A binder for this site on the Streptomyces DUF4429 domain-containing protein had to meet two kinds of chemistry at once. A helix rich in charged side chains lay beside a strand, with hydrophobic residues among them, and covering such a surface means displacing water from polar groups that then need new partners. Every structure and binding outcome here came from a computational prediction of the interface, and none was measured.

Target sequence: MDIQVKGVLGTISYDGEWVTITKAPVGPKPAPVRIRAADITGTRFKAGSLLMHGYVQFVLPGSLAAGEKSGLTHGGRPPYEDPHSLSIPRKSNDAAEKLIAAVEQARS

Starting nanobody (VHH): EVQLLESGGGEVQPGGSLRLSCAASGFTFSSYYMSWYRQAPGKQREWVSVIFDTGNTYYAESVKGRFTISRDNAKNTLYLQMSSLRAEDTAVYYCAKGDPDYDSPGDYWGQGTLVTVKP

Modelled complex:
């Protein structure tokens, strides 16, 4: 039922309705970010590799994450501060793919 | 310029099979995950299946075991092999490129190909 993705300094989970992004930096832990799957307008995914972490980024209407489409980055990696994204190691690719597919089914 | 062109739709009897194709151009096909969606008359667009650049595939529960998504990166072509077709599978089928785009959040998709399952 719940899908968990262990990322770099955080996790993403999905319970069938809500995506929850929890950041775990060194120091104070910010509040988890919750995104209803029905509000997601797109998902960006880059698989992690041996050389470089991948990422998952959820796009919402009017979000700063959606602003990467303005041409400031050419679909580049979201910064750690982006509340709607998380970097992932290669070993988390399968879980991230499962989560993305579940979200796609829920928001369609 | 991203272009996706679906083909292979048609009329088929219940229990029949069809193979849909999606010819892709304008991007590095092998680097992106690709999806199939469908839209029946009067209904919202429904996700059907996804294939990731890793080769892993996932399916909506309604099509699991009946549909198979695949890709040929050398031909820049996405496929959907449909079998055991039912009346509920009647829809326009769209292929879609992963990642959001410009002013249209969500995927690029083509004009679609109609699949009609008739008694």
């Amino acid at each position: 039922m719940d899908i968990q993705v262990k990322g770099v300094l955080g996790t993403i989970s999905y319970d069938g309705e809500w995506v929850t992004i929890t950041k775990a930096p060194v120091g104070p832990k910010p509040a988890p970010v919750r995104i209803r799957a029905a509000d997601i307008t797109g998902t960006r995914f880059k698989a992690g590799s041996l050389l470089m972490h991948g990422y998952v980024q959820f796009v919402l209407p009017g979000s700063l994450a959606a602003g990467e489409k303005s041409g400031l980055t050419h679909g580049g990696r979201p910064p750690y501060e982006d509340p709607h994204s998380l970097s992932i190691p290669r070993k988390s690719n399968d879980a991230a793919e499962k989560l993305i597919a579940a979200v796609e089914q829920a928001r369609s | 310029e991203v272009q996706l062109l679906e083909s292979g739709g048609g009329e088929v009897q219940p229990g029949g099979s069809l193979r849909l194709s999606c010819a892709a151009s304008g991007f590095t096909f092998s680097s992106y995950y690709m999806s199939w969606y469908r839209q029946a008359p009067g209904k919202q667009r429904e996700w059907v299946s996804v294939i990731f650049d890793t080769g892993n595939t996932y399916y909506a529960e309604s099509v699991k075991g009946r549909f198979t998504i695949s890709r040929d990166n050398a031909k820049n072509t996405l496929y959907l092999q449909m079998s055991s077709l039912r009346a509920e599978d009647t829809a326009v089928y769209y292929c879609a490129k992963g990642d959001p785009d410009y002013d249209s959040p969500g995927d690029y998709w083509g004009q679609g190909t109609l699949v009609t399952v008739k008694p």

Residues are numbered sequentially along each chain, without an antibody scheme. In the starting model, binder F52, T54, N56 and Y58 of CDR2 lay along the target helix, as did framework residues Y37 and W47. Binder Y33 in CDR1 and P100 in CDR3 met the strand. Each design was built on and compared with the reference, the best design up to that point.

In silico, the F52→M variant's affinity declined sharply relative to the reference. Binder F52 had rested against target F45, E97 and I100, bridging strand and helix, and with methionine no reliable bound pose emerged. A flexible hydrophobic chain was probably a poor substitute for a flat ring.

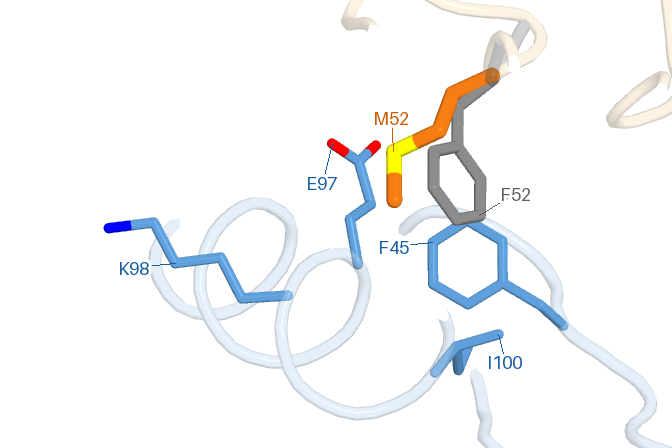
F52→M, with the old side chain in gray, the new one in orange, and target F45, E97, K98 and I100 in blue. Only one of the repeated predictions is pictured each time, with dashes for its possible hydrogen bonds; some don't hold up in repeat predictions, and the text doesn't count them.

Once Y102→H was introduced in CDR3, the binder was predicted to be neither tighter nor weaker. The tyrosine had no consistent partner, and histidine only grazed target R44 and T73, so little seemed at stake in this pose. Y102 stayed.

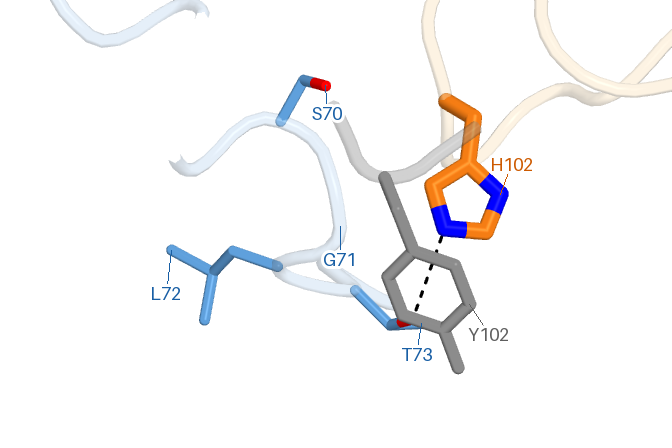
Y102→H with target S70, G71, L72 and T73.

The binder with Y33→I, F52→H, Y59→T and P105→Y fell far short of the reference in the model and had no dependable placement. Binder Y59 had only brushed target Q105, and P105 had no steady contact. Replacing the two rings that lay on target F45 was the likelier cause, though the mutations were not separated.

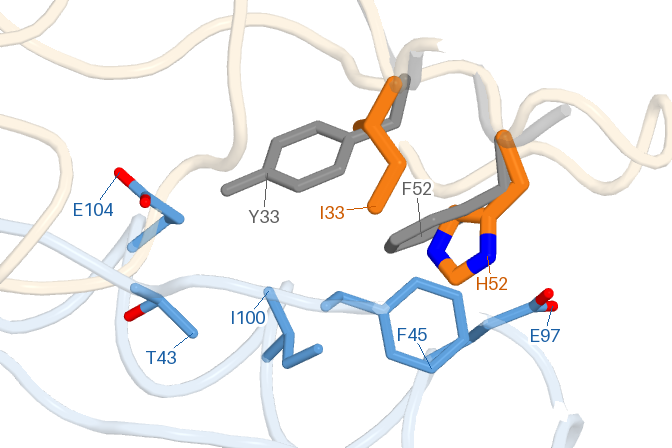
F52→H and Y33→I with target T43, F45, E97 and I100.

For S31→E, Y33→L, P100→L and P105→L, the prediction was that binding went far down, with no trustworthy pose. Binder Y33 had touched target F45 and hydrogen-bonded to the T43 backbone, while binder P100 had leaned on target R44. Both footholds on the strand changed together, so no single mutation could be blamed.

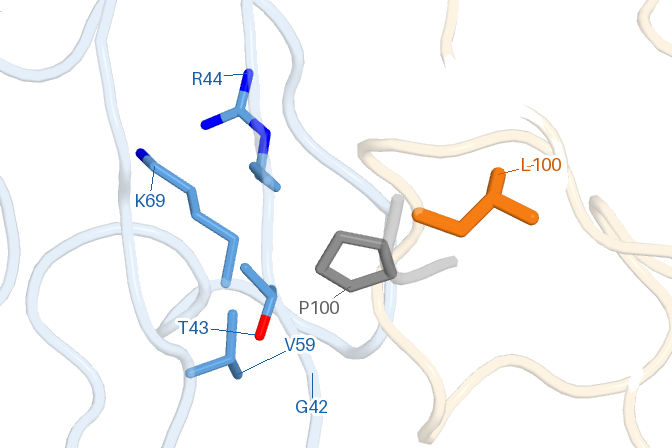
P100→L with target G42, T43, R44 and V59.

The P100→Y variant's computed affinity improved over the reference. Where proline had met target R44, tyrosine lay against target G42 and V59 and formed a backbone-to-backbone hydrogen bond with T43. The pose shifted: binder Y33 traded its bond to target T43 for one to E104 and reached target I100. Releasing proline's constraint may have helped this loop fit the strand. This design became the reference.

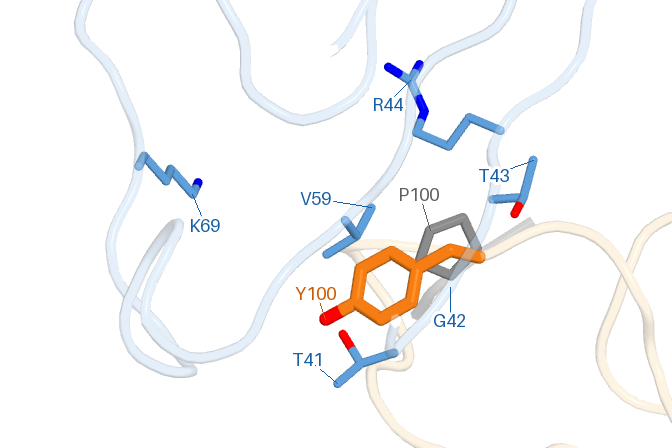
P100→Y with target G42, T43, R44 and V59.

With Y58→F in place, the modelled binder became neither tighter nor weaker. Phenylalanine lost the hydrogen bond to target E97 but still covered E97, K98 and A101, and binder D107 gained a salt bridge to target R107. The ring appeared to matter more than its hydroxyl. The reference kept Y58.

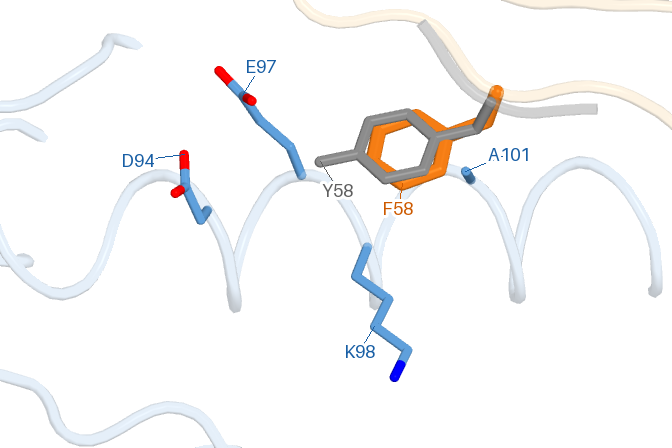
Y58→F with target D94, E97, K98 and A101.

The binder with Y33→F, T54→S, Y100→G and D103→S was predicted to outbind the reference by a wide margin. Binder F33 stayed on target F45 but let go of I100 and E104, and binder S54 preserved the hydrogen bond to target E97. In CDR3, G100 only skimmed the strand, while S103 settled against target T41, where aspartate had merely grazed target H74.

The pose moved again, bringing binder W47 onto target E104 and giving binder E61 a backbone hydrogen bond to target Q105. Smaller CDR3 residues may have let the loop seat more comfortably, but the gain belonged to the set. All four mutations were carried forward in the new reference.

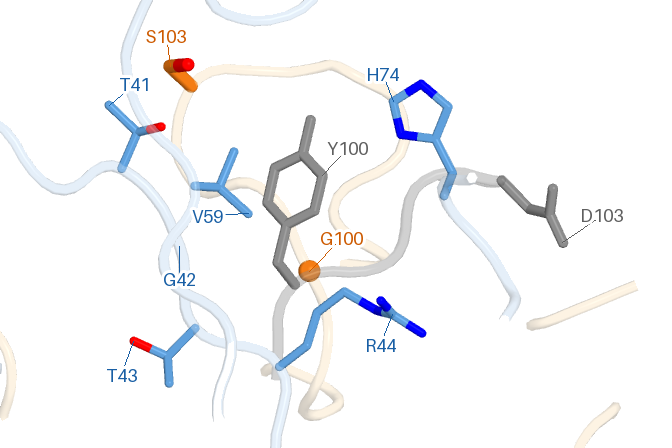
Y100→G and D103→S with target T41, G42, T43, V59 and H74.

The computed call for Y58→D was a steep drop in binding, with no credible pose. Binder Y58 had spanned target E97, K98 and A101. Aspartate removed that broad surface and probably put a negative charge too near target D94 and E97.

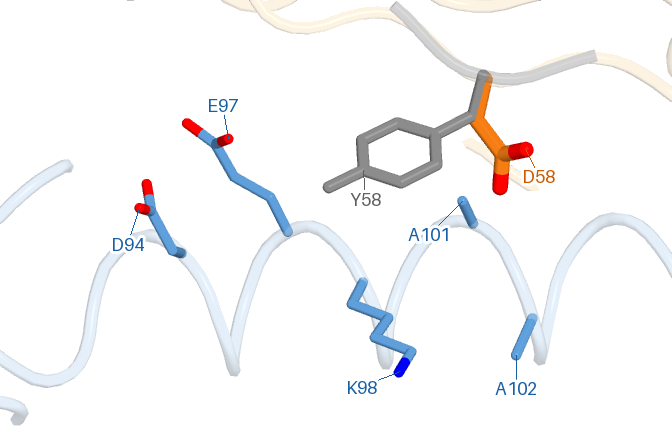
Y58→D with target D94, E97, K98 and A101.

In silico, the variant carrying S54→N, Y58→K, D99→T and G100→R lost much of the reference's affinity and could not be placed reliably. It altered a hydrogen-bond partner of target E97, the ring on the helix and the aspartate against target R44. Adding positive charge near an acidic helix was evidently not enough to compensate.

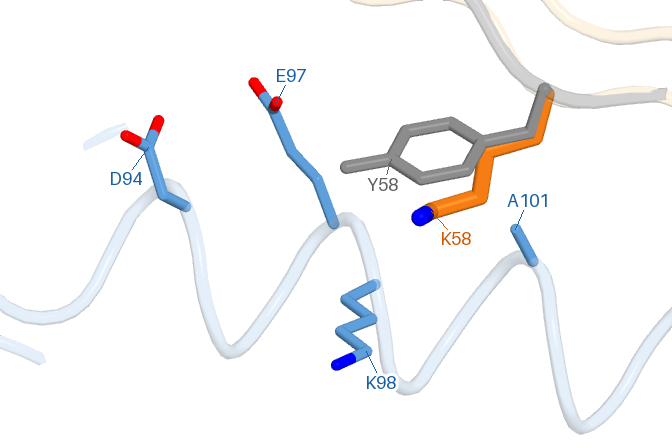
Y58→K with target D94, E97, K98 and A101.

Once F52→Y, Y58→H, G100→T and Y102→S were introduced, the binder was expected to be much weaker, and its pose was uncertain. Both CDR2 rings on the helix had changed. So had binder Y102, which in this reference lay against target T41 and R107 and shared a backbone hydrogen bond with T41. A position idle in one pose had acquired a role in another.

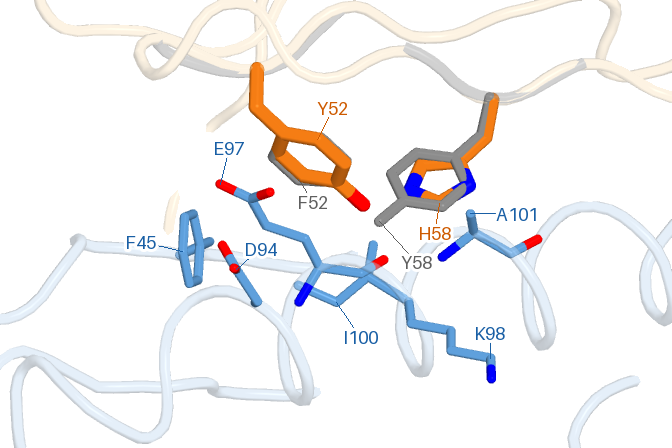
F52→Y and Y58→H with target F45, E97, K98, I100 and A101.

The binder with Y58→W underperformed the reference in the prediction. Tryptophan kept target K98 and A101 but lost E97. Binder W47 also left target A101, and binder E61 lost its bond to target Q105. The larger ring may have disturbed how the neighbouring framework sat on the helix.

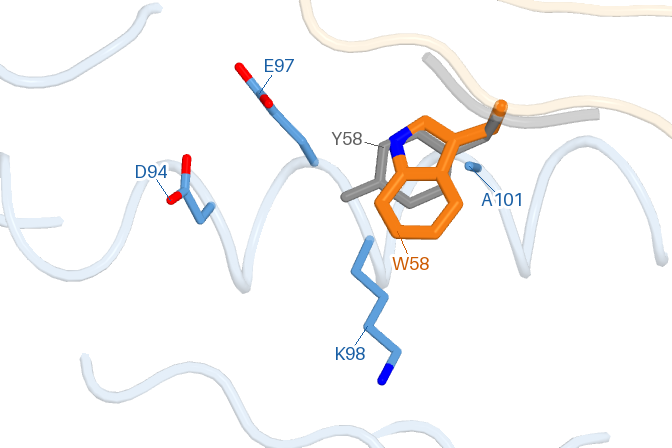
Y58→W with target D94, E97, K98 and A101.

For F52→Y, S54→I, N56→Y and S103→M, predicted binding was far down, and no convincing complex formed. Binder S54 and N56 had both hydrogen-bonded to target E97, with N56 also reaching target D94. Bulkier replacements could have deprived those carboxylates of partners, although the other two mutations may have contributed.

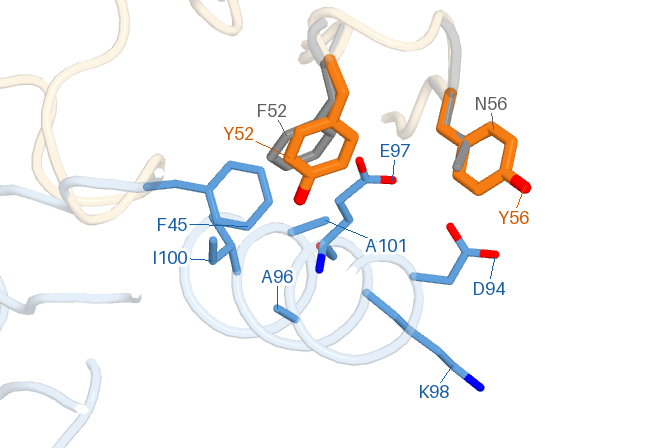
F52→Y and N56→Y with target F45, D94, E97 and I100.

The F52→R variant's modelled affinity fell far below that of the reference, leaving its pose unresolved. Arginine could in principle pair with target E97, but phenylalanine had also covered target F45 and I100. A charged group probably suited that hydrophobic patch poorly.

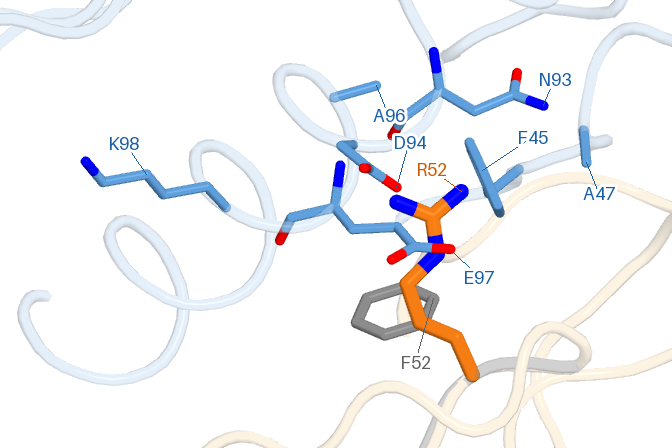
F52→R with target F45, D94 and E97.

With D53→Y introduced in CDR2, the binder became much weaker in the model. Aspartate had sat close to the like charge of target E97, and tyrosine found no steady partner. The pose shifted, separating binder W47 from target A101 and breaking the bond from binder D99 to the target F45 backbone. Local contacts did not explain the loss, though added bulk may have driven the shift.

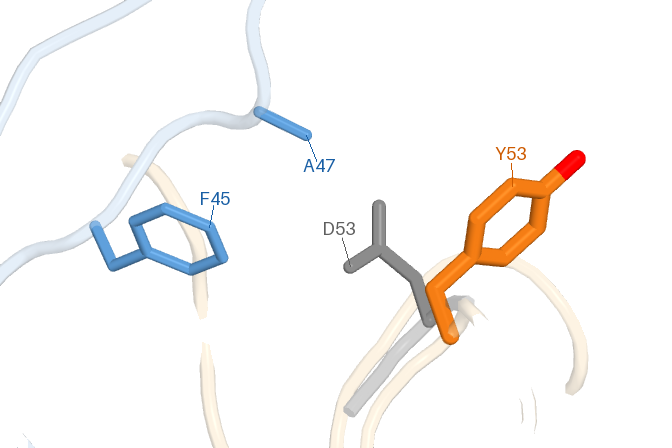
D53→Y with target F45 and A47.

The binder with G98→N, S103→D, S104→G and D107→T was computed to underperform the reference. Binder residue 103 moved from target T41 to K69, and the other three made only glancing contacts. In the shifted pose, binder Y102 gained a backbone hydrogen bond to target R44 but no longer rested on T41 and R107, while binder D99 lost its bond to target F45. The new CDR3 contacts apparently did not repay the old ones.

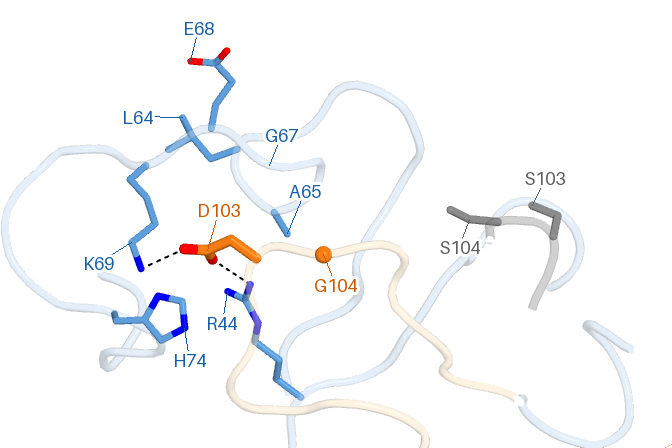
S103→D and S104→G with target R44, A65, K69 and H74.

The call for D53→S was that predicted binding stayed flat. Serine removed the like charge near target E97 without making a contact, and binder W47 slipped off target A101. Set beside the tyrosine result, this suggested that size mattered more than charge here. D53 was retained.

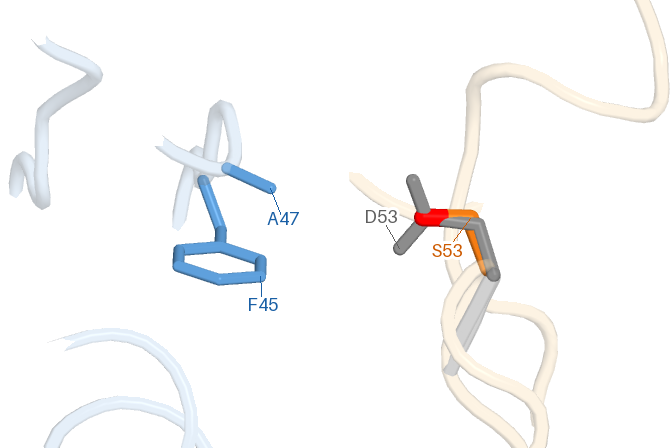
D53→S with target F45 and A47.

In silico, the F52→V variant's affinity declined steeply, and no pose was well supported. Valine is hydrophobic but was probably too short to span target F45, E97 and I100. Like methionine and arginine, it lacked the ring that seemed to fit there.

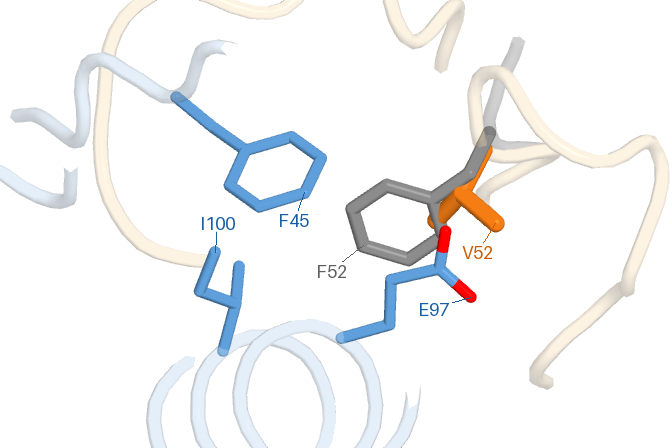
F52→V with target F45, E97 and I100.

Once D99→T was introduced in CDR3, the binder was predicted to be weaker. Aspartate had lain against target R44 and hydrogen-bonded to the F45 backbone. Threonine only brushed target G42 and T43, and binder Y102 lost its packing against T41. A carboxylate likely made the better hydrogen-bond acceptor beside a positive arginine.

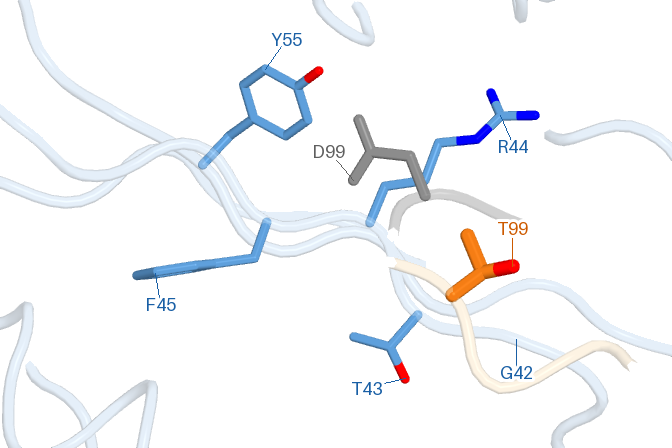
D99→T with target G42, T43, R44 and F45.

The binder with F33→Y, Y58→N, G98→N and S103→D trailed the reference badly in the model, with no secure placement. Two mutations restored starting residues at positions facing target F45 and T41, and another removed the ring covering target E97, K98 and A101. Losing that ring was a plausible cause, but it was not isolated.

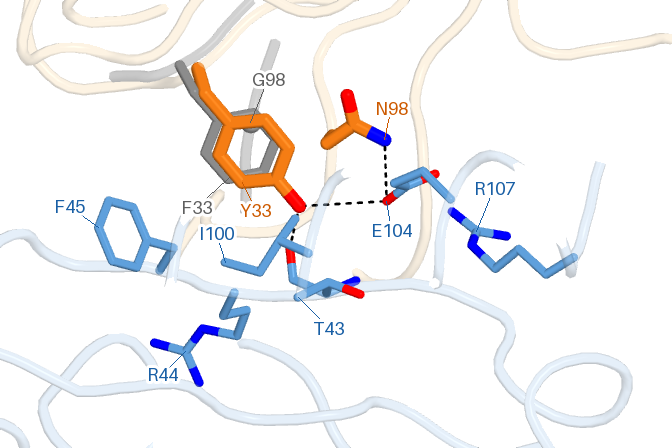
F33→Y and G98→N with target T43, F45, I100 and E104.

The best design overall was therefore the one that differed from the start by Y33→F, T54→S, P100→G and D103→S. It was predicted to bind far better than the starting nanobody, and its interface was modelled with confidence.

Final sequence: EVQLLESGGGEVQPGGSLRLSCAASGFTFSSYFMSWYRQAPGKQREWVSVIFDSGNTYYAESVKGRFTISRDNAKNTLYLQMSSLRAEDTAVYYCAKGDGDYSSPGDYWGQGTLVTVKP

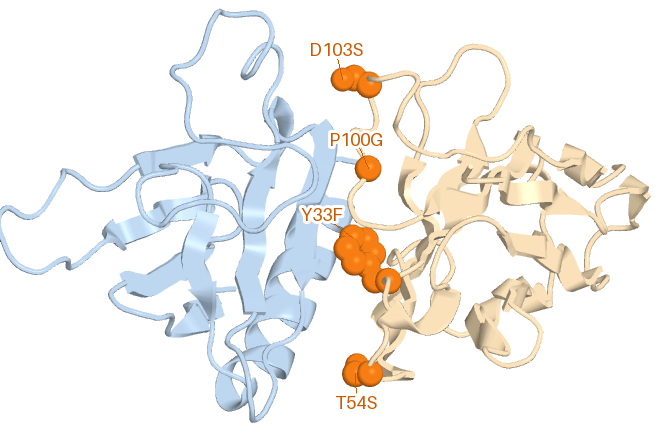
The whole final complex, with the target in pale blue, the binder in pale orange and the side chains that differ from the start as orange spheres.

For this target, the predictions favored aromatic rings of the right size edged by small polar groups. Binder F52 belonged over target F45 and I100, with binder F33 also meeting F45, and position 58 called for tyrosine or phenylalanine across target E97, K98 and A101. Binder S54 and N56 supplied hydrogen bonds to the acidic part of the helix, while framework Y37 and W47, never varied, held it around target E104. Along the strand, the favored CDR3 kept D99 beside target R44 and combined G100 with Y102 and S103, the latter two against target T41. The predictions argued against replacing F52, putting an acid or a larger ring at 58, adding bulk at 53 or giving up the aspartate at 99.